Student: The site features a loop phenylalanine right beside a tryptophan. It belongs to our target, a secreted protein containing a thioesterase superfamily domain.

Target sequence: MSRSEQPASPRRRAKPGASAQASAASPAASDSAATPLLFTASLAVRWRDLDAFNHVNNSVFLTYLEEARLQWLKDVPGPWFDAHAMPVLAASTLNYRRPIEWPASLHVELRCIRLGSSSVALAHRIFDAGDATHLYCDGEVTLVWMDPASGRSVALPEAIRSACAT

Starting minibinder, 90 residues: GKELSAEEQLEILLEKFKRAIQEGDAKKVFEVRDKFLAFLSSHSRKEREKSGYFFEFMFLFVFYAYRNVKDKEKAEKLISEQFNLYNKNQ

Modelled complex:
């Protein structure tokens, strides 16, 4: 089965249908160049991540991003969750720049680009561990802390606010 | 043979847990959850927290319990049991 539709899944920030819009920098991309690095995860591509074309399935990129975030979170000093305050992925944007083939080792960089009352936005870059110019994917994700019992958002844990303020 | 690493054990548990939820197999959900609780009791914080799989399981069960265990008091007791074990080994 072929992937007849190749747009990034989540929605692109560029205006639809205009190829001339490809030269415009997104606000997140221009801001992230000055933003301090929050965390770098190292991941290995596994054979089972691949589609029939020896490419990592696009849905697996979300898995890599989730693992990277959780590796960052485990390193946050102090309590970053409890039974009434847990991080949930609220939004994600992925721009698929290059296919990832097996074997490969990946770095996932995270940068905090927005800090809200209950949310953080993280810019991400997935690139080859042996060649930082070989970019596979970039974009951003938004995490919201939620109370699972009520389904409502809650204030960021202090540990998260402190980690992202630095 | 070689024993599975803590990370490999957690990945397998998480995959089984997600599949049981997707299939609506509550018996299997709790069987896998019981194995996760045994994992909490038998592994150090360092071993179990090497990967995000541990936290993903922790959170997924809490959301599952509130959504699927109709007796709210029972759901809270199940969640407290998990957090008590988690905090005990910190």

How should I read the outcomes?

Tutor: However believable, the structures and binding effects are all computed, and none is measured. Each candidate is compared with the parent, the best design so far.

Student: Binder Tyr66, in helix 4, rests on target Pro148 and Ala149. Does the Tyr66→Met candidate still hold on as well?

Tutor: No, it is predicted to hold far less well, so Tyr66 stays. No reliable bound arrangement emerges, leaving no new contacts to interpret.

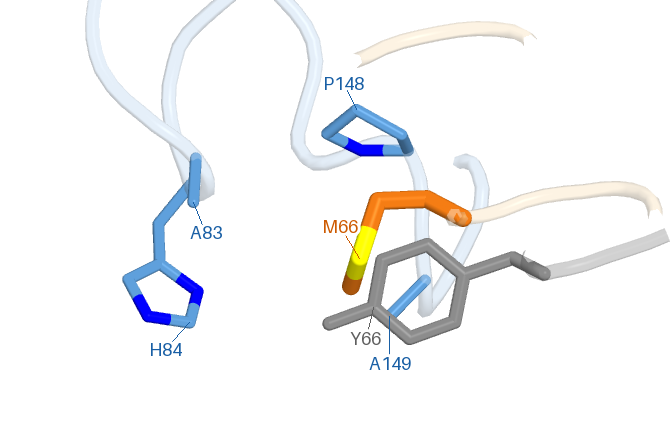
Tyr66→Met near target Pro148 and Ala149, with the old side chain gray, the new one orange and target residues blue. The close-ups each come from a single predicted structure, whose polar contacts are dashed; the text counts only contacts that most of the models share.

Student: Binder Lys50, in helix 3, grazes target Lys74. Does Lys50→Ser give better affinity?

Tutor: No, poorer predicted affinity. Ser50 makes a backbone hydrogen bond with Lys74, and binder Phe55 reaches target Leu70. However, binder Gly52 loses its backbone bond to target Glu67, which may outweigh those gains.

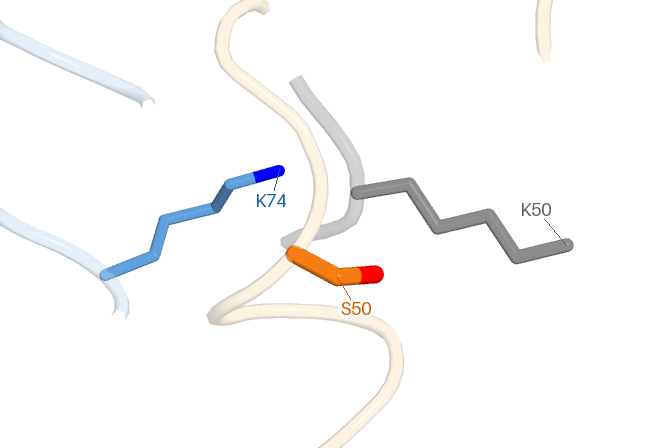
Lys50→Ser beside target Lys74.

Student: In helix 4, Gly52 makes that bond, while binder Glu56 sits near target Glu66. Would Gly52→Thr/Glu56→Arg improve our hit?

Tutor: Yes, a predicted improvement, and this becomes the parent. Thr52 hydrogen-bonds to target Glu67 and lies against Leu70 and Gln71. Arg56 forms salt bridges with target Glu66 and Glu67 and also meets Leu70. Relieving charge repulsion and filling space could both help, but their shares cannot be separated.

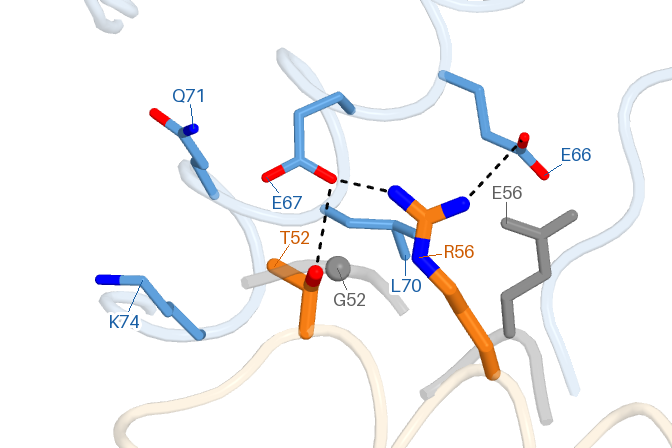
Gly52→Thr/Glu56→Arg with target Glu66, Glu67, Leu70 and Gln71.

Student: Further along helix 4, Phe59 covers target Trp80, Phe81, Met86 and Pro87, and Phe63 meets target Met86, Val88, Met146 and Pro148. Should Phe59→Leu/Phe63→His go into affinity maturation?

Tutor: No, it is expected to undermine binding. Leu59 keeps only Phe81 and Met86, while His63 just brushes Val88 and Pro148. A smaller side chain and a more polar ring probably cover this hydrophobic patch poorly.

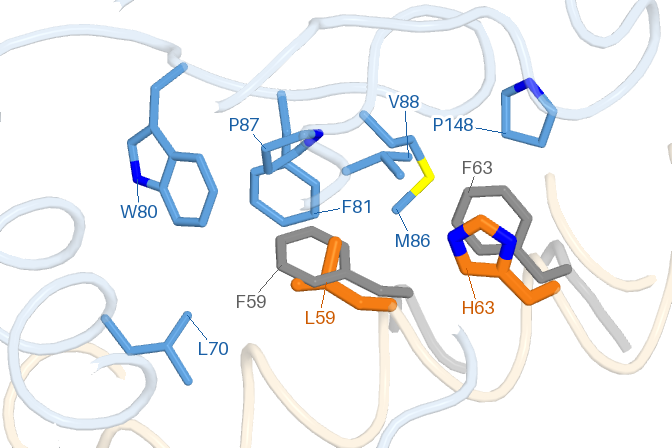
Phe59→Leu/Phe63→His with target Trp80, Phe81, Met86, Val88 and Pro148.

Student: Binder Tyr66 still rests on target Pro148 and Ala149. How does Tyr66→Met change predicted affinity in this parent?

Tutor: It falls. Met66 touches both residues, so the contacts alone don't explain why. Perhaps a flat ring fits against proline better than a flexible chain does.

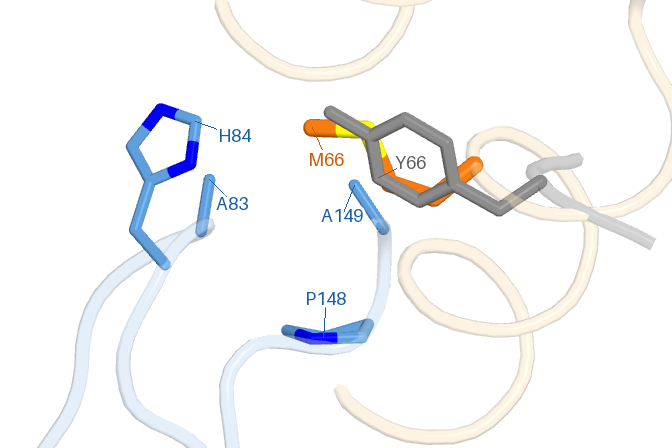
Tyr66→Met with target Ala83, His84, Pro148 and Ala149.

Student: Binder Leu40, in helix 2, has no lasting target contact. Does Leu40→Met hold on as well as the parent?

Tutor: Yes, and even better by prediction, so it is carried forward. Met40 also stays off the target, though binder Thr52 now reaches target Lys74. Any effect is presumably indirect, perhaps through helix packing.

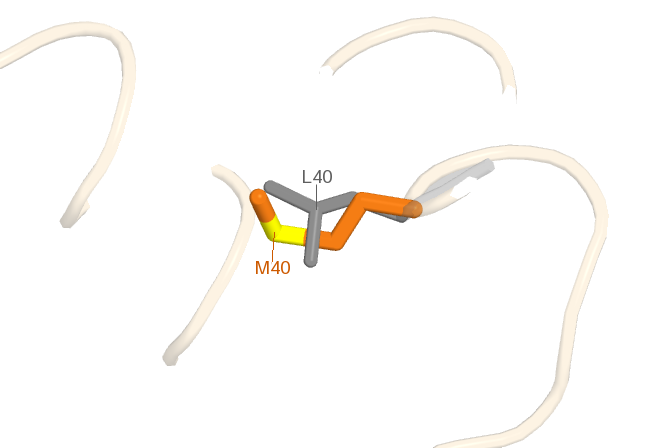
Leu40→Met, with no target residue near enough to draw.

Student: Binder Thr52 now touches target Glu67, Leu70, Gln71 and Lys74, while binder Arg56 pairs with Glu67 and leans on Leu70. Does Thr52→Asn/Arg56→Thr give better affinity?

Tutor: No, far poorer computed affinity. Asn52 touches Leu70 and hydrogen-bonds to Lys74, but Thr56 has no stable partner, so both links to Glu67 vanish. Binder Phe59 also slips from target Trp80 and Phe81 toward Val88, suggesting that the disturbance spreads along the helix.

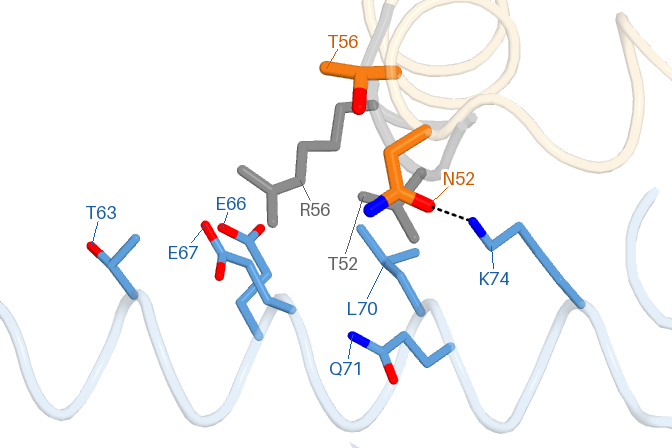
Thr52→Asn/Arg56→Thr with target Glu67, Leu70, Gln71 and Lys74.

Student: Binder Arg19, in helix 1, makes no consistent contact with the target. Would Arg19→Leu be an improvement?

Tutor: No, it is modelled as a lateral change, and the parent stands. Leu19 doesn't engage the target either, which probably explains the indifference.

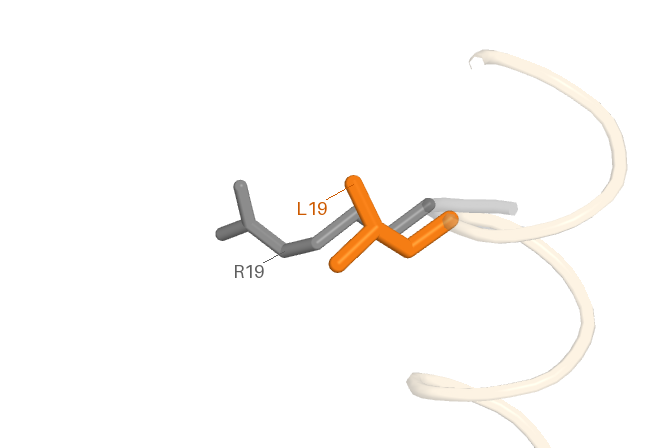
Arg19→Leu, with no target residue close enough to show.

Student: Binder Lys50 still skims target Lys74. Does Lys50→Ser belong in affinity maturation on this parent?

Tutor: It's optional, as predicted binding seems unaffected, and the parent is kept. Ser50 also only skims Lys74. The earlier penalty apparently depends on the surrounding sequence.

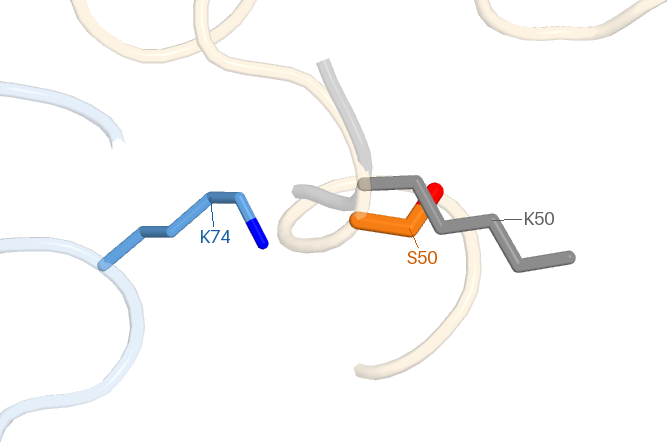
Lys50→Ser near target Lys74.

Student: Binder Phe83, in helix 5, nestles against target Phe81, Asp82, Ala83 and Met86. What does Phe83→Ala do to predicted affinity?

Tutor: It falls. Ala83 on the binder keeps none of those contacts, although binder Phe63 picks up Met86. A methyl group is probably too short to reach the loop.

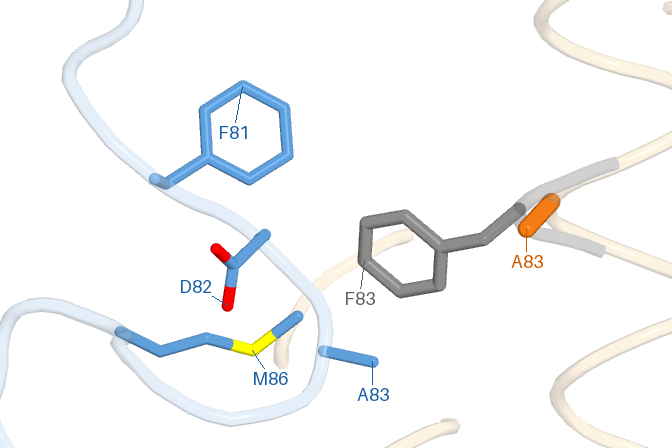
Phe83→Ala with target Phe81, Asp82, Ala83 and Met86.

Student: Binder Arg56 has its salt bridge to target Glu67 and its contact with Leu70. Does Arg56→Trp still hold on as well?

Tutor: Yes, about as well in the prediction, though Arg56 stays. Trp56 lies against target Glu66 and Leu70, and binder Phe55 and Phe59 gain hydrophobic contacts. These may offset losing that bridge, along with the links from binder Thr52 to target Glu67 and binder Glu11 to target Arg46.

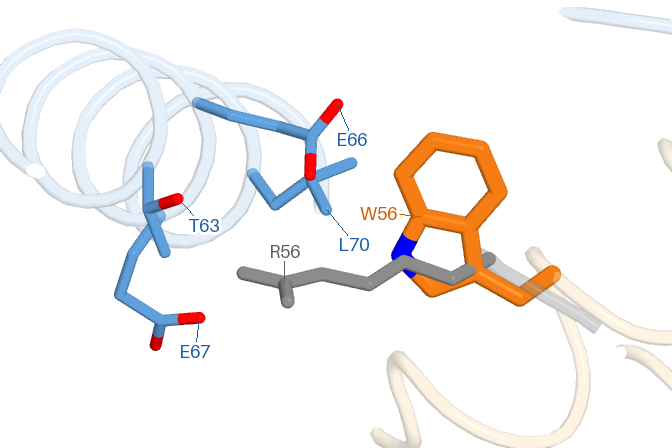
Arg56→Trp with target Glu66, Glu67 and Leu70.

Student: Binder Lys50 grazes target Lys74, Phe55 touches target Lys74, Trp80 and Phe81, and Phe59 spans target Trp80, Phe81, Met86 and Pro87. Does Lys50→Glu/Phe55→Tyr/Phe59→Ile bring better affinity?

Tutor: No, much poorer predicted affinity. Glu50 and Tyr55 keep their predecessors' partners, while Ile59 loses Trp80. That loss may matter, but it hardly explains so large a drop, and no single swap can be blamed.

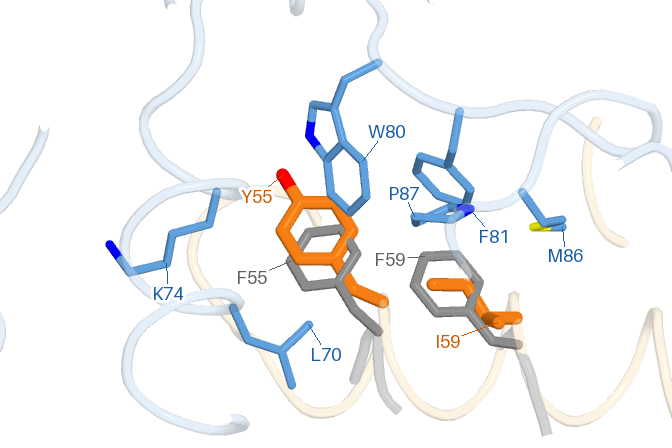
Phe55→Tyr/Phe59→Ile with target Lys74, Trp80, Phe81, Met86 and Pro87.

Student: Back to binder Phe83, against target Phe81, Asp82, Ala83 and Met86. Would Phe83→Ser improve our hit?

Tutor: No, it is a large predicted setback. Ser83 scarcely reaches Phe81 and Asp82, and binder Thr52 loses target Lys74. As with alanine, missing bulk is the likely cause, and a polar hydroxyl may suit this surface even less.

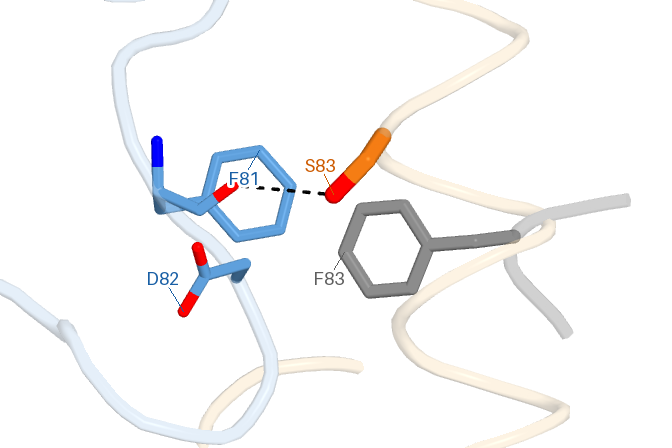
Phe83→Ser near target Phe81 and Asp82, with the old binder laid onto the new pose.

Student: Binder Met58 touches target Phe81, and neighbouring Phe59 covers the target patch around Trp80. Should Met58→Ile/Phe59→Met go into maturation?

Tutor: No, it seems to weaken modelled binding. Ile58 keeps Phe81, but Met59 loses Trp80, and binder Tyr86 lets go of Phe81. This again hints that the ring at 59 matters, though the swaps come together.

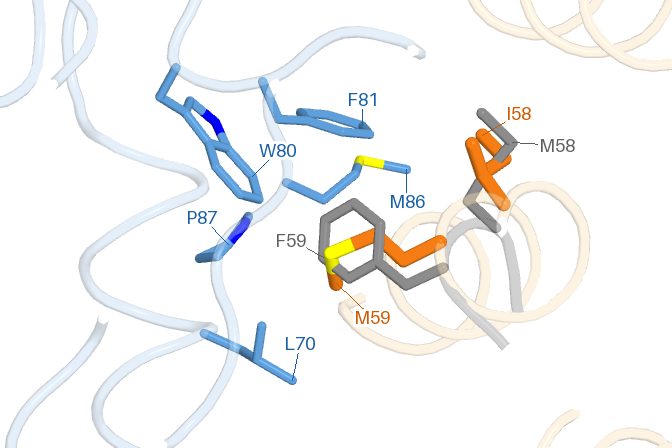
Met58→Ile/Phe59→Met with target Trp80, Phe81, Met86 and Pro87.

Student: Binder Val62 sits against target Met86 and Pro148, while binder Lys50 and Ile79 lightly touch target Lys74 and Ala83, respectively. How does predicted affinity respond to Lys50→Ser/Val62→Thr/Ile79→Val?

Tutor: It rises, and all three swaps enter the parent. Each new residue keeps the same contacts, and binder Phe63 gains target Met86. A subtle adjustment of fit is possible, but the contacts don't reveal which swap helps.

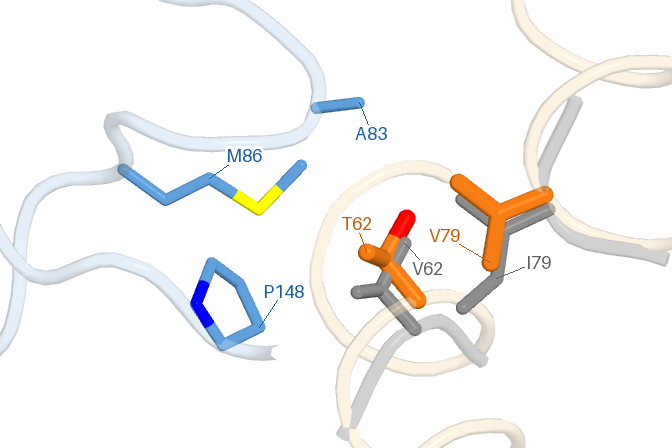
Val62→Thr/Ile79→Val with target Ala83, Met86 and Pro148.

Student: Binder Glu11 forms salt bridges with target Arg46 and Arg48, and binder Phe55 and Phe59 share target Trp80 and Phe81. Does Glu11→Lys/Phe55→Val/Phe59→Trp hold on as well?

Tutor: No, it is predicted to hold less well. Lys11 puts positive charge near Arg46, and Val55 retains only Trp80. Trp59 meets target Met86 and Val88 and hydrogen-bonds to the Pro87 backbone, while binder Thr52 loses target Glu67 and Gln71. Repulsion and reduced aromatic packing could both contribute.

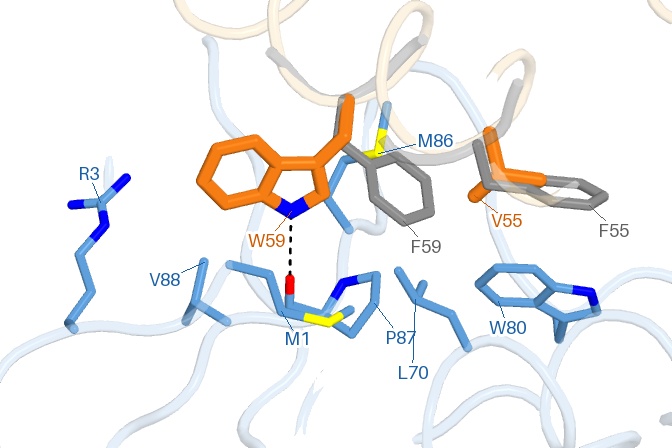
Phe55→Val/Phe59→Trp with target Trp80, Met86, Pro87 and Val88.

Student: Binder Phe55 lies against target Lys74, Trp80 and Phe81. Does Phe55→Trp give better affinity than the parent has?

Tutor: No, poorer expected affinity. Trp55 has the same partners, so the contacts offer no explanation. The larger ring may simply fit less comfortably.

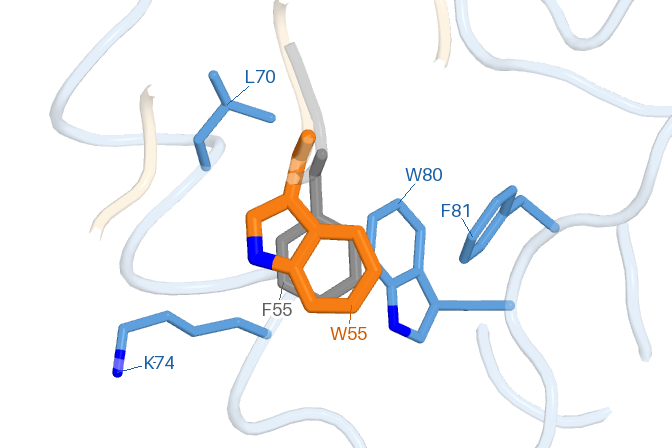
Phe55→Trp with target Leu70, Lys74, Trp80 and Phe81.

Student: Which design is best overall?

Tutor: The one carrying Leu40→Met/Lys50→Ser/Gly52→Thr/Glu56→Arg/Val62→Thr/Ile79→Val. It is predicted to bind far better than the start, with a confidently modelled interface.

Its sequence: GKELSAEEQLEILLEKFKRAIQEGDAKKVFEVRDKFLAFMSSHSRKERESSTYFFRFMFLFTFYAYRNVKDKEKAEKLVSEQFNLYNKNQ

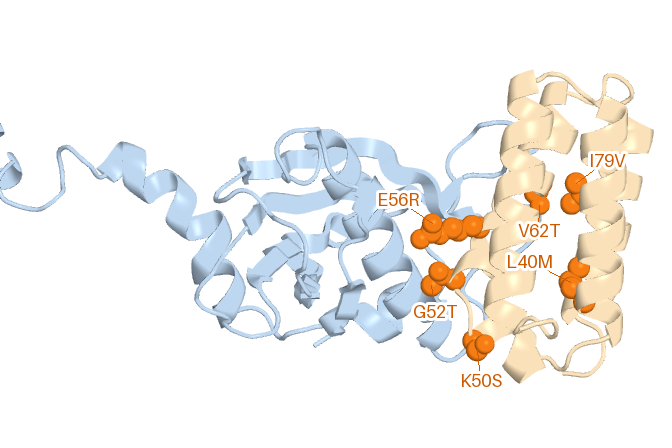
The whole final complex, with the target pale blue, the binder pale orange and side chains that differ from the start as orange spheres.

Student: So what does this target want from a binder?

Tutor: The predictions favor aromatic cover for its hydrophobic surface. Binder Phe55, Phe59, Phe83 and Tyr86 gather around target Phe81, while binder Phe63 and Tyr66 meet target Pro148. Single swaps support keeping Phe55, Tyr66 and Phe83, whereas the case for Phe59 and Phe63 rests on combined swaps.

Beside that patch, they favor threonine at binder position 52 together with arginine at 56, facing target Glu67 and Leu70, although tryptophan at 56 does about as well. The best design also keeps binder Glu11 opposite target Arg46 and Arg48. The predictions argue against shrinking the interface rings, enlarging Phe55 and, less certainly, placing like charges opposite the target's glutamates or arginines.